Mutating a helical minibinder against a PilZ domain protein

The starting design was a 76-residue minibinder that laid its second and third helices across the strands and neighbouring loops of its target, a PilZ domain-containing protein from Chromatiales. Every verdict on binding came from a predicted interface, so structures and outcomes alike were computed, not measured.

Target sequence: MHKRAYDRFSPPSTMEVVDKLSGSTLGVLINISKAGFMMLSEGNCPEAGDIHQVQLIDPDSGEPDVSVGATCLWNDEANARHSYWSGFQIIDISPEDQAKLDNYLQLLERSPQGNL

Starting design: SMTAEELLAFIDRLIGIVEEHPDNPDHGFALRQLRRIERIIKTNDLDEEQLAVLELELDMLEPFIEVFIVEADEAQ

Predicted complex (target, then binder):
Amino acid sequence: MHKRAYDRFSPPSTMEVVDKLSGSTLGVLINISKAGFMMLSEGNCPEAGDIHQVQLIDPDSGEPDVSVGATCLWNDEANARHSYWSGFQIIDISPEDQAKLDNYLQLLERSPQGNL
Amino acid sequence: SMTAEELLAFIDRLIGIVEEHPDNPDHGFALRQLRRIERIIKTNDLDEEQLAVLELELDMLEPFIEVFIVEADEAQ
């Protein structure tokens, strides 16, 4: 009965969330939609309310390479020590990057689930 | 976009899944997040934009929680 505002997709390969200012990897992308994403990080936990300019990128192929402004909505301890789940809202994206994100989400929708 | 009542019904459904799988290692995380969002909705008079953000949070959690069902089936 309920419809999501946006479909969610789990990436078939590891995607990283990279802080564009520092070049440091913040974490690993867990799922993503047009409106936001969930991330797993180790060591450092994003603070709720913080705004990050991030690059969403596949480190093996270098594509997709999507830049967004995102705000951290929540964080919580993950199962492993010093590991954290966090959720982000996408609040700023250029038309060029929006096209890249849309294309990536379409590819994910068509991909068979291969990870189990 | 979903109303507060629709979001609470969505949360109740997800909590039901989580509570049926107490051995899942992510059970505690999932329940904490669902109860946090539930509390926010029940204790505040939220506008449409605020409700849309909470819907986004639930949309992030739903596929994560639905994996609990698949993992339980595969453990048999």
């Amino acid at each position: 009965m309920h419809k999501r505002a946006y479909d969610r997709f789990s990436p078939p390969s590891t995607m990283e969330v990279v802080d564009k200012l520092s070049g440091s990897t913040l974490g690993v992308l867990i799922n993503i939609s047009k409106a936001g994403f969930m991330m797993l990080s180790e060591g450092n936990c994003p603070e709720a309310g913080d705004i990050h300019q991030v690059q969403l990128i596949d480190p093996d192929s270098g594509e997709p390479d999507v830049s967004v402004g995102a705000t951290c909505l929540w964080n919580d301890e993950a199962n492993a020590r010093h590991s954290y789940w966090s959720g982000f809202q996408i609040i700023d994206i250029s038309p060029e990057d929006q096209a890249k994100l849309d294309n990536y989400l379409q590819l994910l929708e068509r991909s068979p689930q291969g990870n189990l | 976009s979903m109303t507060a009542e629709e979001l609470l019904a969505f949360i109740d459904r997800l909590i039901g899944i989580v509570e049926e799988h107490p051995d899942n290692p992510d059970h505690g995380f999932a329940l904490r997040q669902l109860r946090r969002i539930e509390r926010i909705i029940k204790t505040n008079d939220l506008d449409e934009e605020q409700l849309a953000v909470l819907e986004l949070e639930l949309d992030m959690l739903e596929p994560f929680i639905e994996v609990f069902i698949v993992e339980a089936d595969e453990a048999q």

From helix 2, the binder's Phe29 rested against target Met38, Trp74, Asp76 and Trp85, while its Arg32 and Gln33 made polar contacts with Asp76. From helix 3, the binder's Leu56 lay against target Leu73, its Met60 reached Phe37, Gly87 and Phe88, and its Phe64 met Met38 and Trp85.

With the mutation p.Pro63Ala, the binder was predicted to bind the target more strongly. In helix 3, the proline had leaned on target Arg8, whereas the alanine settled against Asn31. Proline lacks the backbone NH that a helix uses for hydrogen bonding, so alanine may have let this stretch sit more regularly. The variant became the best design so far.

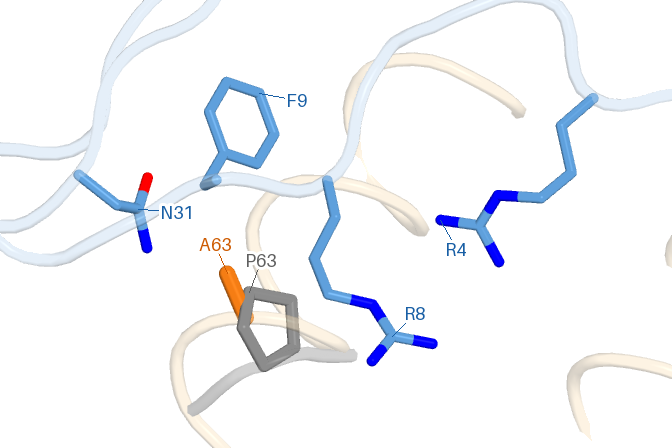
The p.Pro63Ala site, with the old side chain in gray, the new one in orange and target residues, including Arg8 and Asn31, in blue. These views use one predicted model apiece and draw its polar contacts as dashes; the text goes by what most predictions agree on, which may be fewer bonds.

Predicted affinity following p.Asp26Glu turned out higher. The helix 2 aspartate had hydrogen-bonded to target Asn79. Glutamate bonded to the Asn79 backbone and to Trp85 and lay against both residues, probably thanks to its extra methylene. The binder's Pro25 and Phe68 also gained contacts. This mutation was carried forward alongside Ala63.

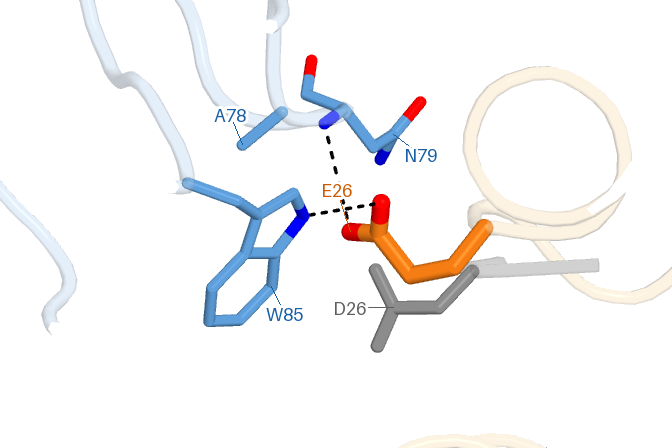
The p.Asp26Glu site with target Ala78, Asn79 and Trp85.

When the binder took on p.Phe29Tyr, the computed result was a large loss of binding. Phenylalanine had nestled among target Met38, Trp74, Asp76 and Trp85, but the variant could not be placed reliably on the target. The added hydroxyl may have found no room in this largely nonpolar site. Phe29 stayed.

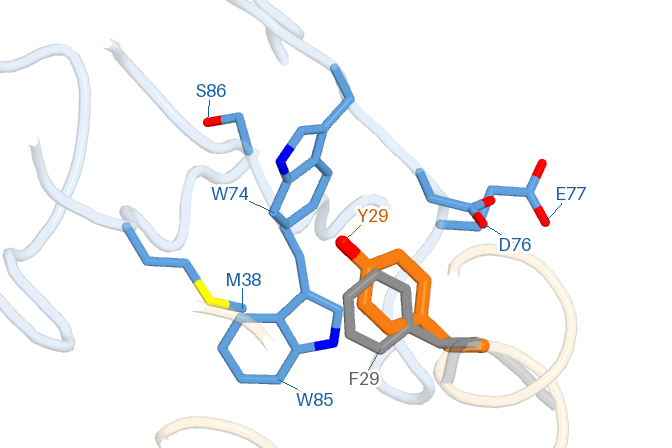
The p.Phe29Tyr variant laid onto the earlier design's pose, with target Met38, Trp74, Asp76 and Trp85.

Modelling p.Glu26Leu suggested far poorer binding to the target. Leucine still touched target Trp85 but gave up glutamate's hydrogen bonds to that residue and to Asn79, and the binder's Pro25, Arg32 and Phe68 lost contacts too. The position appeared to need a polar tip as well as reach, and Glu26 was retained.

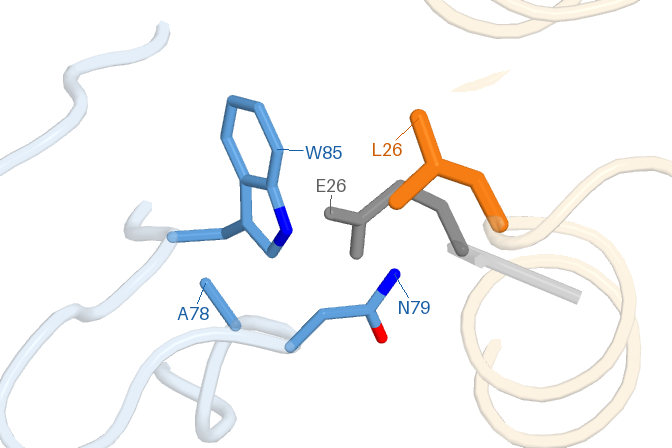
The p.Glu26Leu site with target Ala78, Asn79 and Trp85.

Once edited by p.Phe68Leu, the binder was expected to bind less strongly. The helix 3 phenylalanine had spanned target Ile30 and Trp85, while leucine reached only Trp85. A smaller hydrophobic group apparently could not bridge the two, and the mutation was dropped.

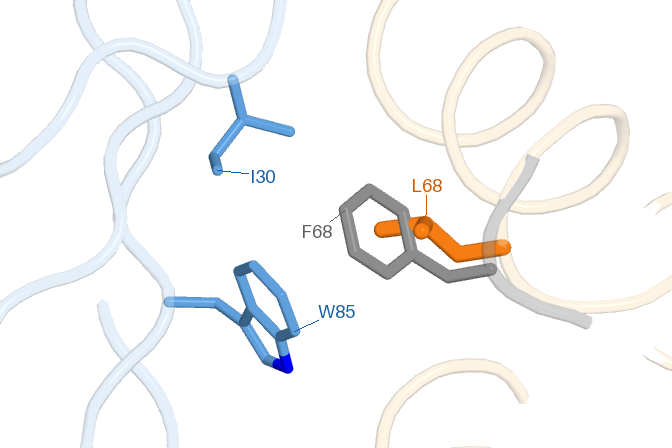
The p.Phe68Leu site with target Ile30 and Trp85.

Computed affinity after p.Phe10Tyr came out about the same. In helix 1, phenylalanine had rested on target His2, and tyrosine merely grazed Arg4. Contact from here to the target's N-terminal segment seemed to count for little, and the best design so far kept Phe10.

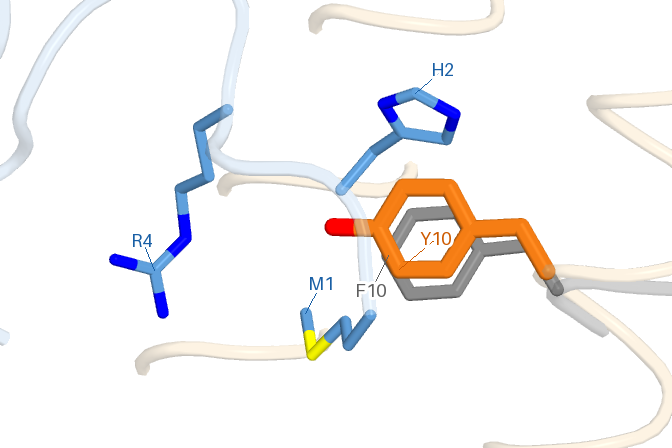
The p.Phe10Tyr site with target Met1, His2 and Arg4.

Giving the binder p.Met60Thr resulted in a predicted loss of binding. Methionine had lain against target Phe37, Gly87 and Phe88, with its backbone hydrogen-bonded to Asn31. Threonine traded these for a hydrogen bond to Arg8 and contact with Arg8 and Met38. It was probably too short to reach the same stretch of the strands, and it was not kept.

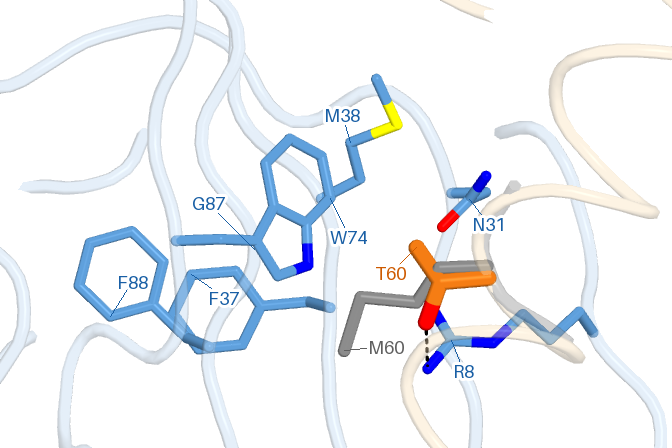
The p.Met60Thr site with target Arg8, Asn31, Phe37, Met38, Gly87 and Phe88.

Evaluating p.Phe29Trp pointed to much poorer predicted binding. Tryptophan kept all of phenylalanine's partners and added a hydrogen bond to target Asp76, and new polar contacts appeared elsewhere. However, the binder's Glu26 lost its bonds to target Trp85 and the Asn79 backbone. The larger ring may have disturbed the surrounding fit by more than the new contacts repaid. Phe29 remained.

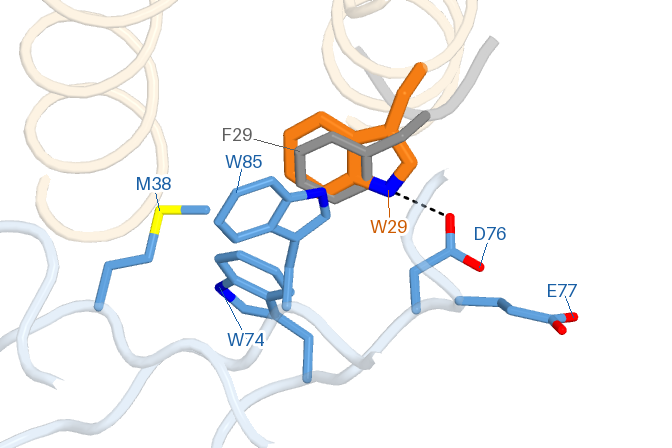
The p.Phe29Trp site with target Met38, Trp74, Asp76 and Trp85.

With p.Phe10Leu, the binder was predicted to bind about as strongly as before. Leucine gave up the contact with target His2 and found no lasting partner, which again suggested that the ring contributed little. The best design so far was unchanged.

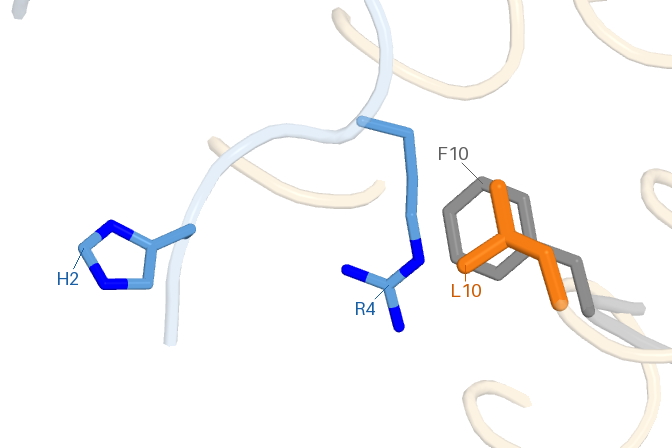
The p.Phe10Leu site with target His2 and Arg4.

Modelled affinity following p.Phe64Leu turned out far lower. Leucine in this helix 3 position touched target Met38 and Trp85 just as phenylalanine had, so its own partners did not explain the drop. Elsewhere, the binder's Phe29, Arg32 and Ala63 lost contact with target Met38, Glu77 and Arg8, respectively. The ring may have helped seat both helices, and it was retained.

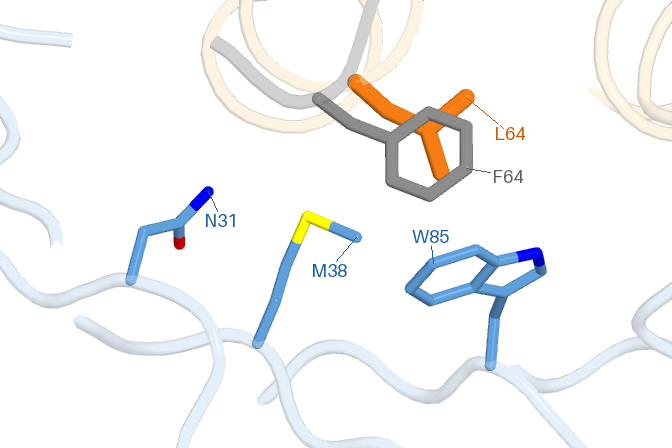
The p.Phe64Leu site with target Asn31, Met38 and Trp85.

When the binder took on p.Ala63Val, the prediction was a loss of binding. In the best design so far, alanine lay against target Arg8. Valine touched both Arg8 and Asn31, but the binder's Glu26 lost its bond to the target's Asn79 backbone. Like proline, the branched valine suits a helix less well than alanine does, which may explain why both fared worse. Ala63 stayed.

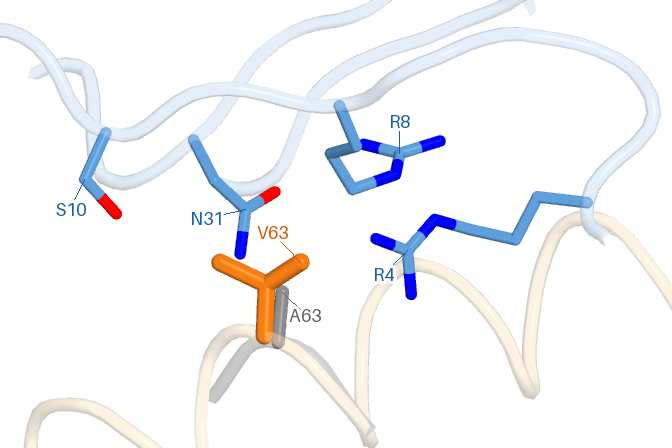
The p.Ala63Val site with target Arg4, Arg8, Ser10 and Asn31.

Modelling p.Gln33Tyr suggested far poorer binding. The helix 2 glutamine had rested on target Trp74 and hydrogen-bonded to Asp76. Tyrosine stayed against Trp74 and bonded to it instead, while the binder's Glu26, Phe29 and Arg32 all lost contacts. The bulky ring probably unsettled the helix as well as abandoning Asp76, and the mutation was discarded.

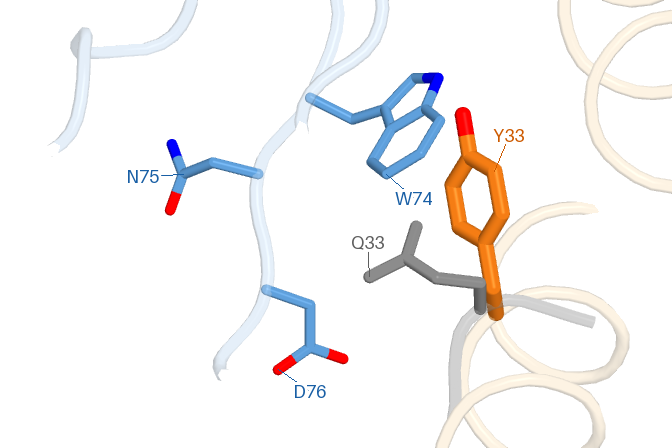
The p.Gln33Tyr site with target Trp74, Asn75 and Asp76.

Once edited by p.Arg36Trp, the binder was expected to bind much less strongly. The helix 2 arginine had only brushed target Trp74, and the variant gave no trustworthy arrangement of the complex, so contacts did not account for the result. Crowding by a rigid indole beside Trp74 was one possibility. Arg36 was kept.

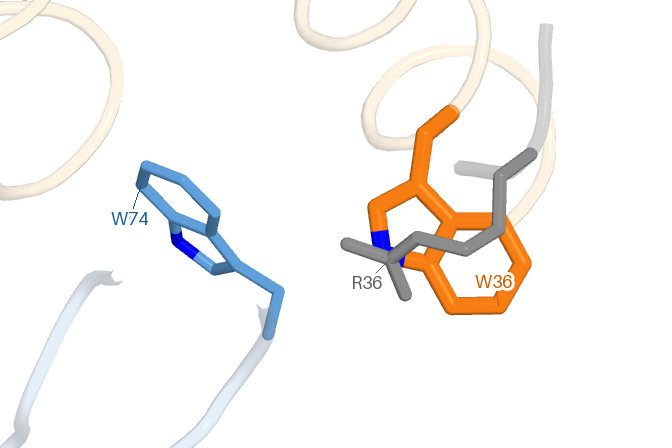
The p.Arg36Trp site with target Trp74.

Predicted affinity after p.Met60Gln came out higher. Glutamine preserved the backbone hydrogen bond to target Asn31 and replaced methionine's packing on Phe37, Gly87 and Phe88 with hydrogen bonds to Trp74 and the backbones of Phe37 and Phe88. With a reach like methionine's, which threonine lacked, its amide could apparently satisfy polar groups among these aromatic residues. The binder's Pro25 and Glu26 also rearranged their contacts with target Asn79. Gln60 joined Glu26 and Ala63 in the best design so far.

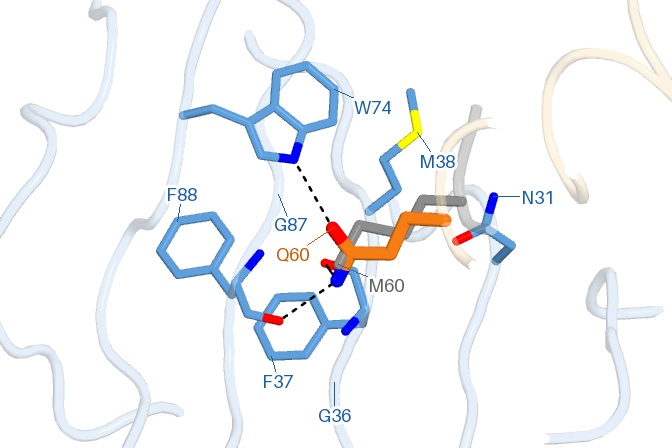
The p.Met60Gln site with target Asn31, Phe37, Trp74, Gly87 and Phe88.

Adding p.Phe29Trp to this Gln60 design brought a large predicted loss of binding. Phenylalanine had still been seated among target Met38, Trp74, Asp76 and Trp85, whereas this time the tryptophan variant had no dependable placement. That strengthened the inference that the site had little spare room, and Phe29 stayed.

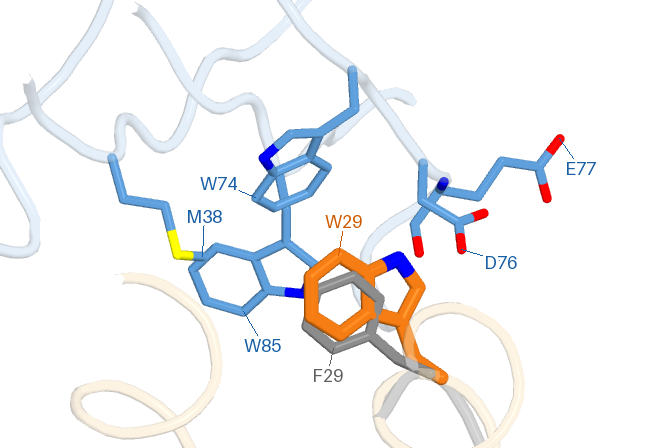
The p.Phe29Trp variant laid onto the earlier design's pose, with target Met38, Trp74, Asp76 and Trp85.

Modelling p.Phe10Glu suggested roughly unchanged binding. Phenylalanine by now made only glancing contact with target His2, and glutamate had no consistent partner. The binder's Ala63 lost contact with target Arg8, and its Glu66 lost a salt bridge to Arg4, at no evident cost. The mutation was not carried forward.

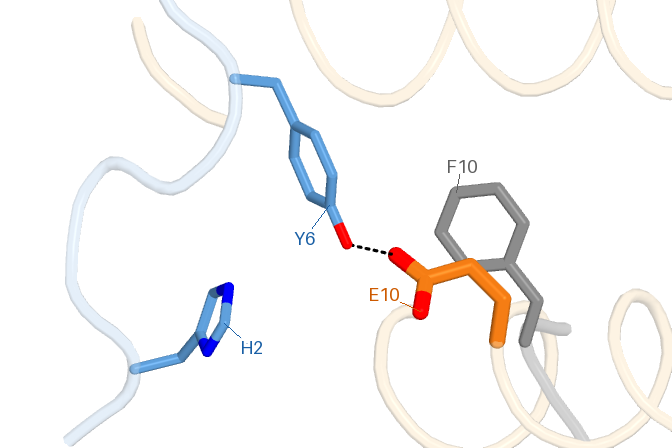
The p.Phe10Glu site with target His2 and Tyr6.

With p.Gln33Asn, the binder was predicted to bind the target less strongly. Asparagine kept the hydrogen bond to target Asp76 but lost glutamine's close packing against Trp74 and Asp76. The binder's Arg32 regained a bond to the target's Glu77 backbone, which evidently did not make up for the shorter side chain. Gln33 remained.

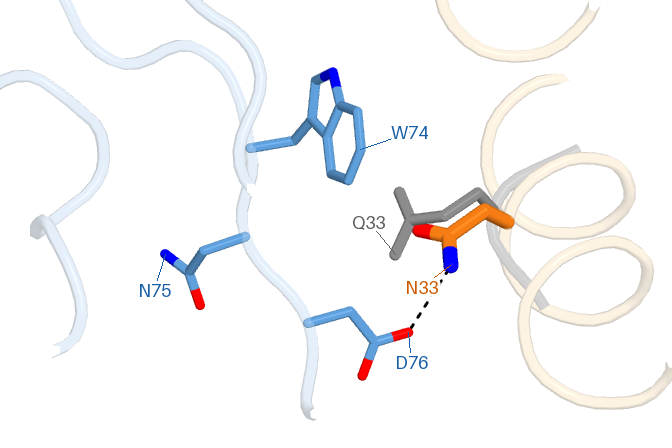
The p.Gln33Asn site with target Trp74, Asn75 and Asp76.

The best design overall combined p.Asp26Glu, p.Met60Gln and p.Pro63Ala. It was predicted to bind far better than the starting design, and its interface was modelled with confidence.

Final design: SMTAEELLAFIDRLIGIVEEHPDNPEHGFALRQLRRIERIIKTNDLDEEQLAVLELELDQLEAFIEVFIVEADEAQ

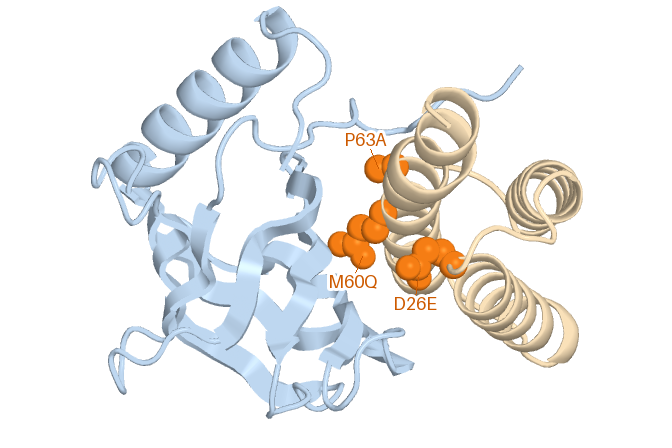
The whole final complex, with the target in pale blue, the binder in pale orange and the side chains that differ from the start as orange spheres.

For this target, the predictions favored phenylalanine at binder positions 29 and 64, against target Met38 and Trp85, and at position 68, reaching Ile30. Around these rings they favored long polar side chains: glutamate at 26 for target Asn79, glutamine at 33 for Trp74 and Asp76, and glutamine at 60 for Trp74 and the backbones of Phe37 and Phe88. Position 63 did best with small, helix-friendly alanine, while position 10 tolerated aromatic, aliphatic and acidic residues alike. The binder's Arg32 salt bridge to target Asp76 and its Leu56 contact with Leu73 were present in the final design but were never tested by mutation.

The predictions disfavored enlarging the ring at 29, placing bulky aromatics at 33 or 36, and reducing the rings at 64 or 68 to leucine. They also went against shorter side chains at 26, 33 and 60, a nonpolar leucine at 26, and proline or valine at 63.